# Side-chain recognition between a minibinder and the copper chaperone PCu(A)C

The target, the copper chaperone PCu(A)C from Betaproteobacteria: MISIQRLKLCGLLFTLFCAGAAQAQTVTVRDAWIRGTVQGQSATGAFMELTAKAHARLVAASSPVAGVAEVHNMRMENGVMRMFPVAGIDIPAGRSVKLASGGYHVMLMQLQKPLNAGDKVPLSLTFELADKKRETVELSVEVRDVRGQPVKSHHGH

The starting binder, an 80-residue miniprotein: DDKLKEAYEMALRQVDVDLPDVSEEKRKQAKEILKKFFDKLEGASDEEFRKALQEFYKDLQEKGLLKYEPNPNFFLFFLQ

A model of the two together, with the target as the first chain:
Amino acid sequence: MISIQRLKLCGLLFTLFCAGAAQAQTVTVRDAWIRGTVQGQSATGAFMELTAKAHARLVAASSPVAGVAEVHNMRMENGVMRMFPVAGIDIPAGRSVKLASGGYHVMLMQLQKPLNAGDKVPLSLTFELADKKRETVELSVEVRDVRGQPVKSHHGH
Amino acid sequence: DDKLKEAYEMALRQVDVDLPDVSEEKRKQAKEILKKFFDKLEGASDEEFRKALQEFYKDLQEKGLLKYEPNPNFFLFFLQ
């Protein structure tokens, strides 16, 4: 009698925990990568594609490899590249927004050491949702070479 | 290559815009280091490019110009 009641209660609690843990993420991050650096470089960029189920706004980024991370945009003016921080990047519901060279990106600054091609770097992204709640996405992001080329896994082909 | 030439010419303009408060000698040194870097890029392998970039940052450090490197436009543009 007591053992049957304990088993039912444990099953119910386990079901509740599983249901709570199944909460869907609002923003999906795809094709994230970081440009590799050499000794003496103090900054680089992180790039990705963002898709949102509901309107979201990328408002912050952080990584243990960088003393400062900012959300930036860039544009060309009179043959000079202008880059500037932005308060956030809007991701309309059901749309994809690409963070790429020449546009929106995450700037990683005050780098403590070189980021080598093939390294995996923790990256935390904070999104503000329509209800002003925040959702954080934690990533392990591949570092590409200094030209942004993926690490080759082939030998001489 | 037309793209490499355009990148070099933009980098020269970028030095003039990003380093307005340095001496003319420092600005000239920055442009010389930049030319040395770009001269190595035509036909460069991935390893040759990485070595050229490493030398570029070493040359900036030796001339006391590394503190002006933090301009992300300069870095990101050349490494596309």

The site combined strands and loops. The binder's first helix lay against target Met76 and the stretch from Gly79 to Met81, while its third helix crossed target Val38 to Gln41 and Val146 to Arg147. The following loop and fourth helix reached target Ser42, Met81 and Met107.

All structures and binding outcomes described here were computed, and none was measured. Each trial edited the best design so far, called the incumbent, and was compared with it.

## Trial 1: Position 30

The edit was alanine 30 to leucine, in the second helix, where Ala30 had no steady target contact. In the model, the edit appeared to leave the binder better at binding, and the variant became the incumbent.

Leu30 made no steady contact either, but binder Asp18 gained a salt bridge to target Arg82, and binder Asn73 a hydrogen bond to target Arg35. The larger hydrophobic side chain may have acted indirectly, by firming the binder's fold.

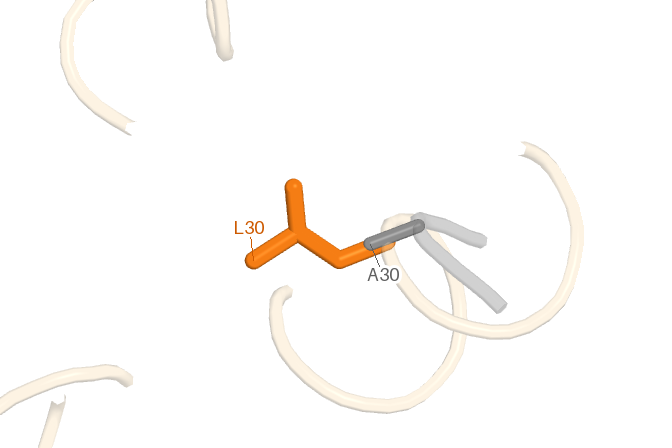
Alanine 30 to leucine, with the old side chain gray and the new one orange; target residues, blue in these close-ups, are too distant to appear. Dashes in these pictures mark polar contacts in a single prediction; the description keeps to bonds found in a majority of the models.

## Trial 2: Positions 50 and 66

The edits were arginine 50 to glutamine and leucine 66 to isoleucine. Arg50, in the third helix, packed against target Val38 and Val146, while the loop residue Leu66 grazed target Gly40. With both introduced, predicted binding stayed about the same, and the incumbent stood.

Gln50 kept only the Val146 contact, and Ile66 still brushed Gly40. The positive charge at position 50 seemed dispensable here.

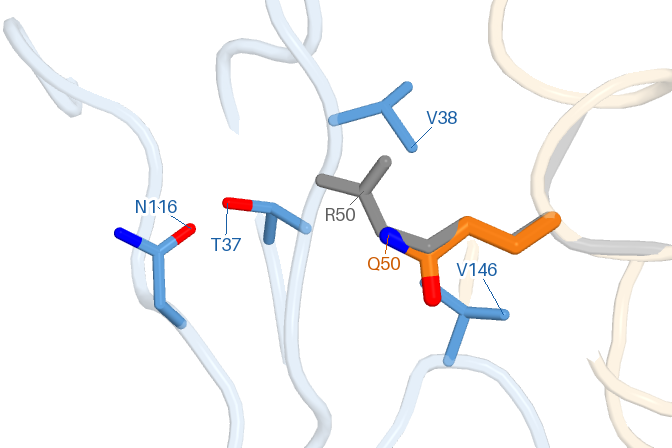
Arginine 50 to glutamine, with target Val38 and Val146.

## Trial 3: Position 57

The edit was tyrosine 57 to lysine. From the third helix, Tyr57 lay against target Val38, Gly40 and Gln41. The edit greatly weakened predicted affinity and was dropped.

Lys57 only skimmed Gly40 and Gln41, and binder Glu69 lost its hydrogen bonds to target Ser42. A flat ring can cover the backbone exposed at a glycine, which a thin, flexible lysine probably could not.

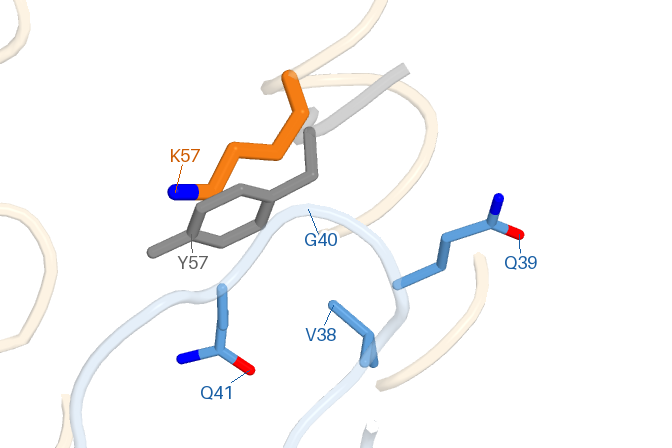
Tyrosine 57 to lysine, with the target loop from Val38 to Gln41.

## Trial 4: Positions 53 and 79

The edits were leucine 53 to glutamate and leucine 79 to lysine. Leu53, in the third helix, touched target Val38 and Val146; the backbone of Leu79, in the fourth, hydrogen-bonded to target Arg147. With the binder so modified, computed affinity fell steeply, and the incumbent remained.

No reliable binding arrangement emerged. Burying a carboxylate against two valines would be costly, but Lys79 could also have been responsible.

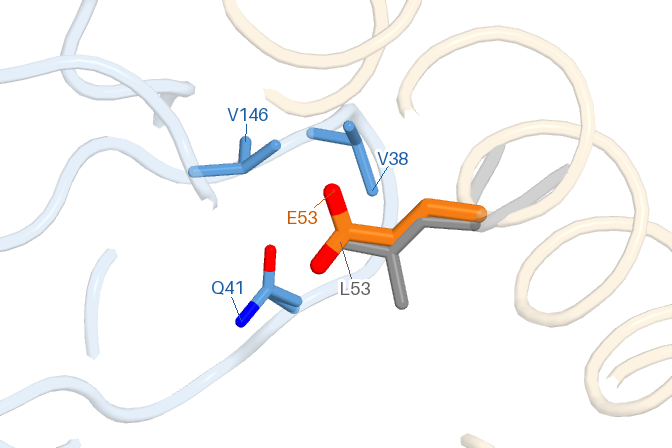
Leucine 53 to glutamate, overlaid on the incumbent's pose, with target Val38, Gln41 and Val146.

## Trial 5: Positions 17 and 53

The edits were valine 17 to methionine and leucine 53 to tyrosine. Val17, in the first helix, rested on target Val80, and Leu53 on target Val38 and Val146. Incorporating the pair reduced predicted affinity, so neither was kept.

Met17 retained Val80. Tyr53 retained both valines and added a hydrogen bond to target Gln41, but binder Arg50 lost Val146. Either larger side chain may have crowded its surroundings, and the added hydrogen bond did not compensate.

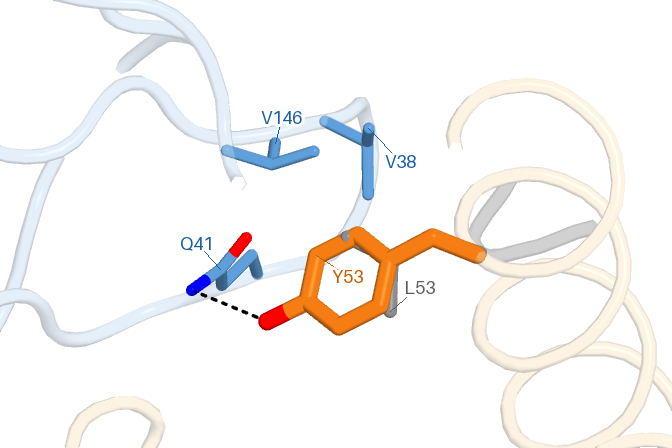
Leucine 53 to tyrosine, with target Val38, Gln41 and Val146.

## Trial 6: Positions 50 and 69

The edits were arginine 50 to methionine and glutamate 69 to serine. Arg50 touched target Val38 and Val146, while Glu69, in the loop, hydrogen-bonded to the side chain and backbone of target Ser42. The modelled binder appeared far worse at binding and was set aside.

Met50 kept Val146, much as glutamine had, whereas Ser69 made no steady contact. Serine was probably too short to reach Ser42, although its effect was not isolated.

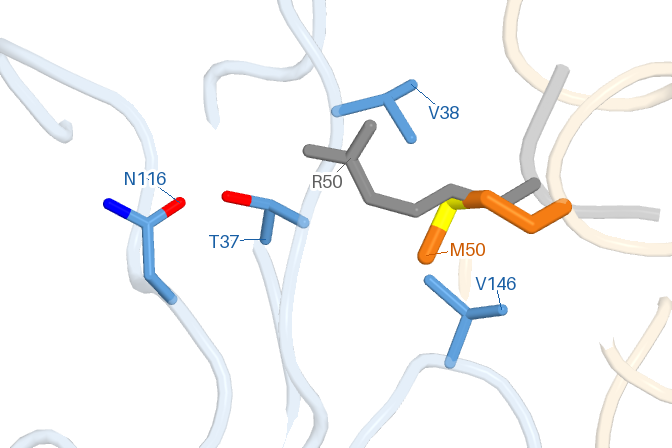
Arginine 50 to methionine, with target Val38 and Val146.

## Trial 7: Position 74

The edit was phenylalanine 74 to tryptophan, in the fourth helix, where Phe74 packed against target Met81. With tryptophan introduced, binding was predicted to stay about the same, and the incumbent was retained.

Trp74 reached target Met74 as well as Met81, while binder Phe77 lost Met81. Methionines pack well against aromatic rings, but the gain and loss may have cancelled.

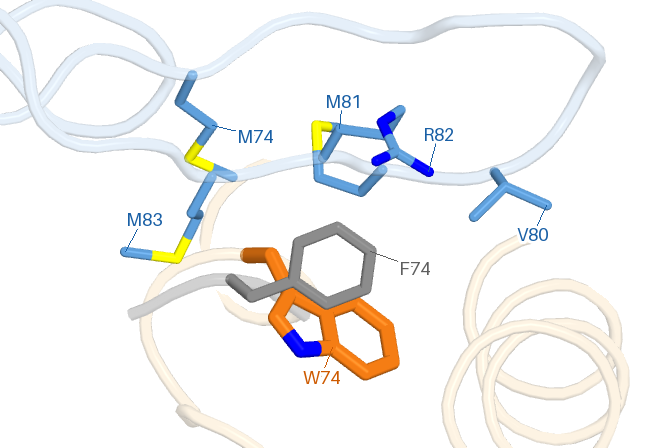
Phenylalanine 74 to tryptophan, with target Met74 and Met81.

## Trial 8: Position 66

The edit was leucine 66 to isoleucine, this time alone. Leu66 made only glancing contact with target Gly40. The edit left computed affinity essentially as it was and was not adopted.

Ile66 grazed the same glycine. So light a contact apparently did not distinguish the two isomers.

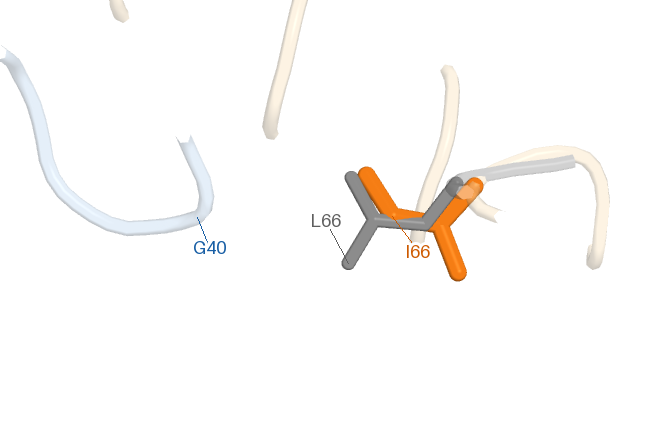
Leucine 66 to isoleucine, with target Gly40.

## Trial 9: Position 13

The edit was arginine 13 to lysine. Arg13, in the first helix, hydrogen-bonded to the backbone of target Gly79. Through this change, predicted affinity held roughly steady, and the incumbent stood.

Lys13 bonded instead to the backbone of target Asn78 and leaned on target Val80. Either long hydrogen-bond donor seemed able to find a carbonyl in this turn.

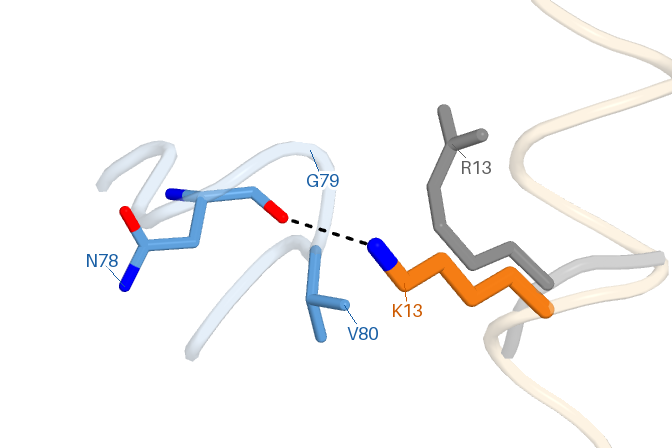
Arginine 13 to lysine, with target Asn78, Gly79 and Val80.

## Trial 10: Position 53

The edit was leucine 53 to phenylalanine, at the contact with target Val38 and Val146. Incorporating it did not appreciably alter predicted affinity, so leucine stayed.

Phe53 kept both valines and reached target Arg35 and Gln41, while binder Asn73 lost its bond to Arg35. A ring evidently fitted without adding benefit, which suggested that the decline in trial 5 involved tyrosine's hydroxyl or Met17.

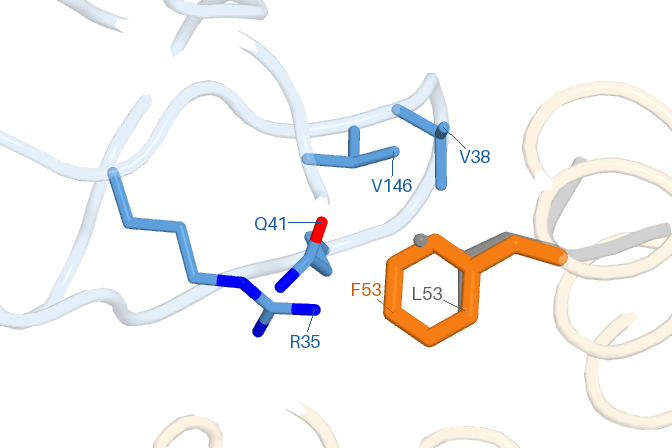
Leucine 53 to phenylalanine, with target Arg35, Val38, Gln41 and Val146.

## Trial 11: Positions 50 and 74

The edits were arginine 50 to leucine and phenylalanine 74 to leucine. Arg50 lay against target Val38 and Val146, and Phe74 against target Met81. In the model, the pair left the binder much worse at binding, and it was discarded.

The binder could not be placed on the target with confidence. Position 74 may have needed a ring, or position 50 may have tolerated branching poorly; the trial could not separate these explanations.

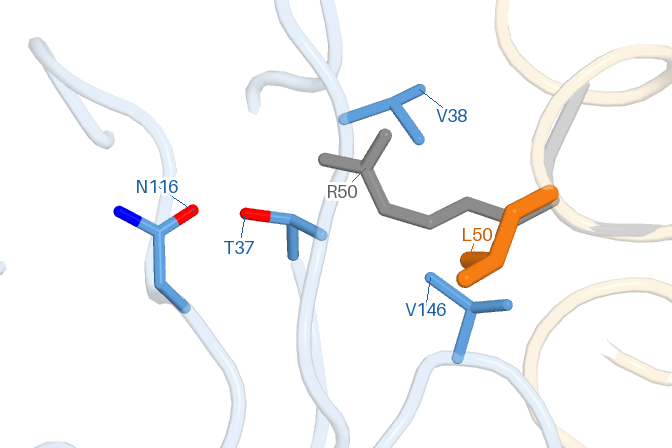
Arginine 50 to leucine, overlaid on the incumbent's pose, with target Val38 and Val146.

## Trial 12: Position 71

The edit was asparagine 71 to methionine. Asn71, just before the fourth helix, touched target Met83. With methionine in place, binding was expected to remain about the same, and the incumbent was unchanged.

Met71 had no steady contact, and binder Phe77 exchanged target Gly102 for target Met74 and Ser101. The Met83 contact therefore seemed minor or replaceable.

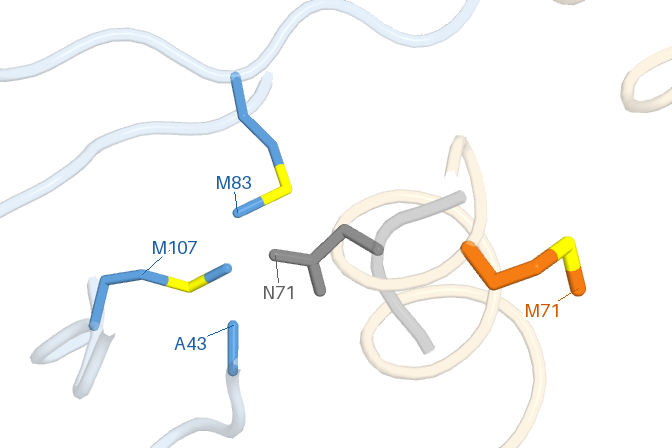
Asparagine 71 to methionine, with target Ala43, Met83 and Met107.

## Trial 13: Positions 46 and 74

The edits were aspartate 46 to asparagine and phenylalanine 74 to tryptophan. Asp46, in the third helix, formed a salt bridge with target Arg147 but also lay near the like charge of target Asp145. Phe74 touched target Met81. Together the edits improved predicted affinity, and both joined Leu30 in the new incumbent.

Asn46 hydrogen-bonded to Arg147, Trp74 spanned target Met74 and Met81, and binder Asn73 engaged target His105. Because Trp74 alone had made little difference, the gain probably depended on Asn46, alone or in combination. A neutral amide could hold the arginine without repelling the aspartate.

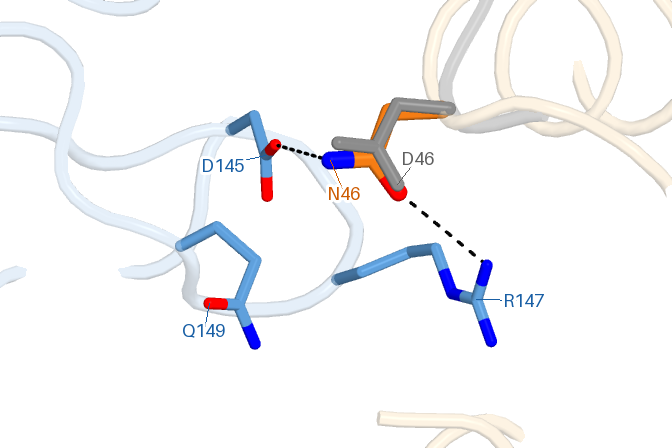
Aspartate 46 to asparagine, with target Asp145, Arg147 and Gln149.

## Trial 14: Positions 50 and 60

The edits were arginine 50 to glutamine and leucine 60 to methionine, both in the third helix. Arg50 now touched only target Val146, and Leu60 had no steady target contact. With these changes, computed affinity fell, and neither was carried forward.

Gln50 kept Val146 and Met60 stayed off the interface, but binder Leu66, Asn71 and Asn73 lost contacts with target Gly40, Met107 and His105, respectively. Since Gln50 had been tolerated on the earlier incumbent, Met60 may have disturbed internal packing, though this remained unproven.

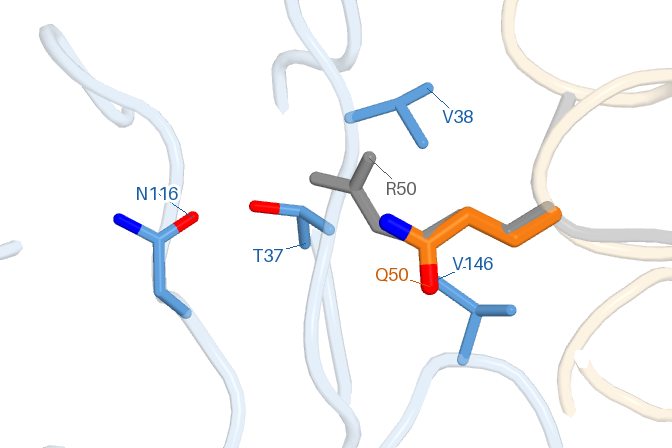
Arginine 50 to glutamine, with target Val38 and Val146.

## Trial 15: Position 18

The edit was aspartate 18 to arginine, in the first helix. In this incumbent, Asp18 had no steady target contact. Incorporating arginine reduced predicted affinity, and aspartate was kept.

Arg18 also lacked a steady partner, so the contacts did not explain the result. Asp18 had paired with target Arg82 in earlier models, making repulsion a possibility.

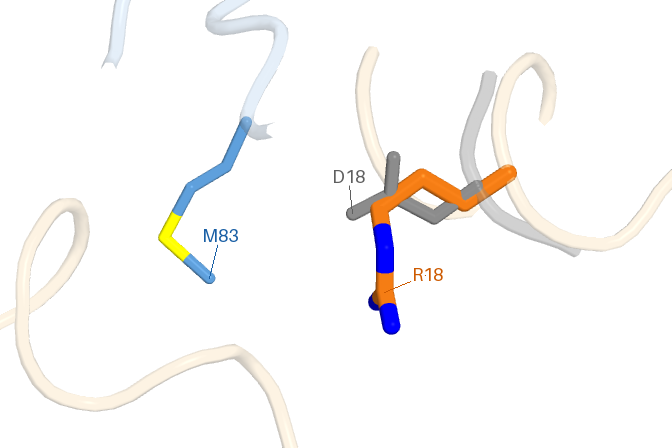
Aspartate 18 to arginine, with target Met83.

## Trial 16: Positions 14 and 54

The edits were glutamine 14 to threonine and glutamine 54 to glutamate. Gln14, in the first helix, packed against target Met81 and hydrogen-bonded to its backbone. Gln54, in the third, did the same with target Gln39 and also touched target Val38. The modelled binder appeared worse at binding, and the incumbent stood.

The binder shifted, with Thr14 touching only target Val80 and Glu54 only Val38. Both backbone bonds were gone, plausibly because threonine was too short and glutamate lacked the amide's donor group.

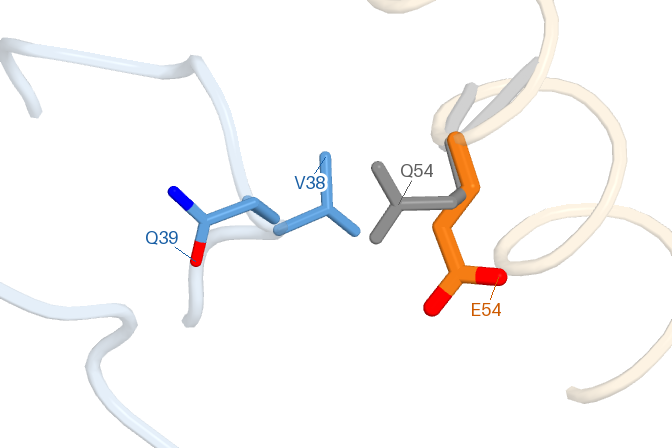
Glutamine 54 to glutamate, with target Val38 and Gln39.

## Trial 17: Positions 4 and 14

The edits were leucine 4 to isoleucine and glutamine 14 to threonine, both in the first helix. Leu4 had no steady target contact, while Gln14 engaged target Met81. With both introduced, binding was predicted to weaken, and they were dropped.

Ile4 stayed clear of the target, and Thr14 merely brushed target Val80. Binder Val17 lost Val80, and binder Glu69 lost its bonds to target Ser42. Two declines sharing Thr14 pointed to the value of glutamine's reach, although threonine was never tried alone.

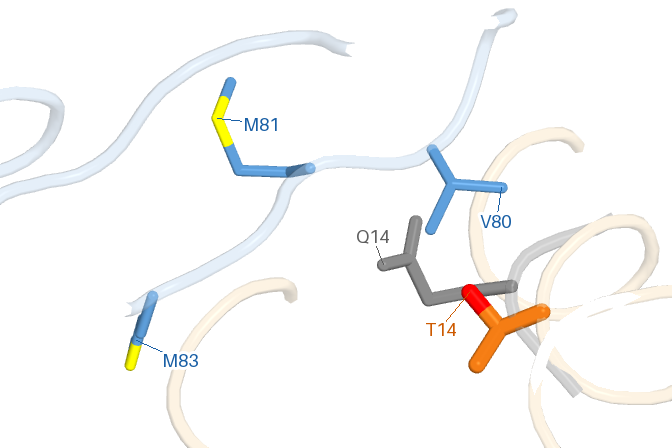
Glutamine 14 to threonine, with target Val80, Met81 and Met83.

## Trial 18: Position 78

The edit was phenylalanine 78 to tyrosine, in the fourth helix, where Phe78 rested on target Met76. It left predicted affinity about as it was, and phenylalanine remained.

Tyr78 made the same contact. The shared ring probably did the work, with the hydroxyl adding little.

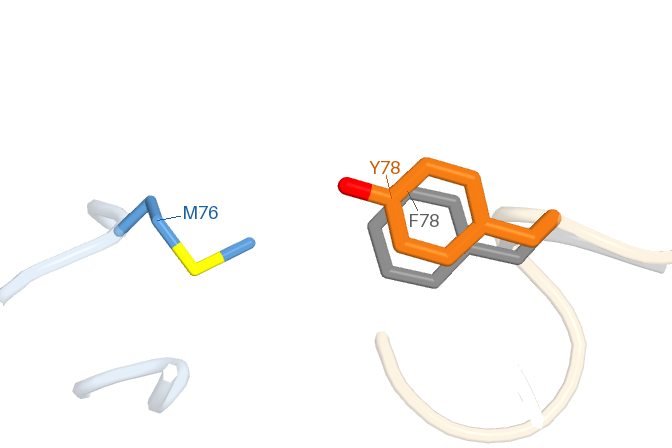
Phenylalanine 78 to tyrosine, with target Met76.

## Trial 19: Position 49

The edit was phenylalanine 49 to glutamate. Phe49, in the third helix, packed against target Val146 and Arg147. With this substitution, computed affinity fell, and the incumbent was retained.

Glu49 formed a salt bridge with Arg147 but lost Val146, and loop contacts with target Gly40, Ser42 and Met107 were lost or loosened. The ion pair apparently could not replace a ring covering both valine and arginine.

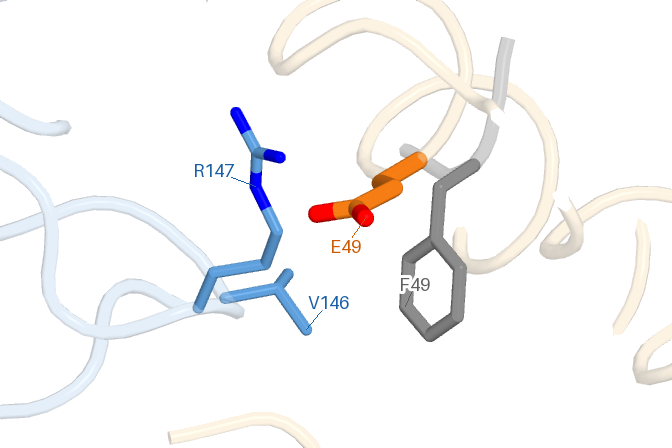
Phenylalanine 49 to glutamate, with target Val146 and Arg147.

## The final design

The best design was that of trial 13, carrying alanine 30 to leucine, aspartate 46 to asparagine and phenylalanine 74 to tryptophan. Its interface was modelled with confidence, and it was predicted to bind far better than the start.

Final sequence: DDKLKEAYEMALRQVDVDLPDVSEEKRKQLKEILKKFFDKLEGASNEEFRKALQEFYKDLQEKGLLKYEPNPNWFLFFLQ

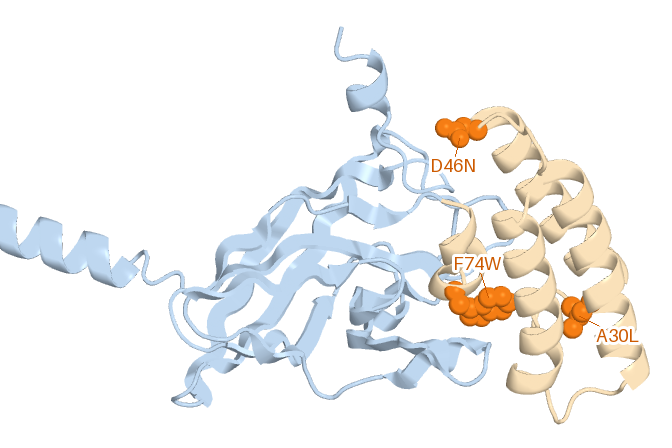
The final complex, with the target pale blue, the binder pale orange and the side chains that differ from the start as orange spheres.

## What the predictions favored

Against target Val38, Val146 and the adjoining residues, the predictions favored hydrophobic cover: tyrosine at binder position 57, phenylalanine at 49, and leucine or phenylalanine at 53. Against the target's methionines, they accepted phenylalanine or tryptophan at 74 and phenylalanine or tyrosine at 78.

At the polar contacts, they favored long side chains, namely binder Gln14 and Gln54 for the target backbone and Glu69 for target Ser42, though this evidence came from paired edits. Near target Asp145 and Arg147, they preferred neutral asparagine at 46, tested alongside Trp74. Away from the interface, they favored leucine over alanine at 30. Binder positions 13, 66 and 71 tolerated the single replacements tried.

The changes to avoid were charges in place of the rings at 49 and 57, arginine at 18 and, less certainly, glutamate at 53 or shortened side chains at 14 and 69. A new hydrogen bond or salt bridge did not by itself ensure better predicted binding, particularly when hydrophobic packing was given up for it.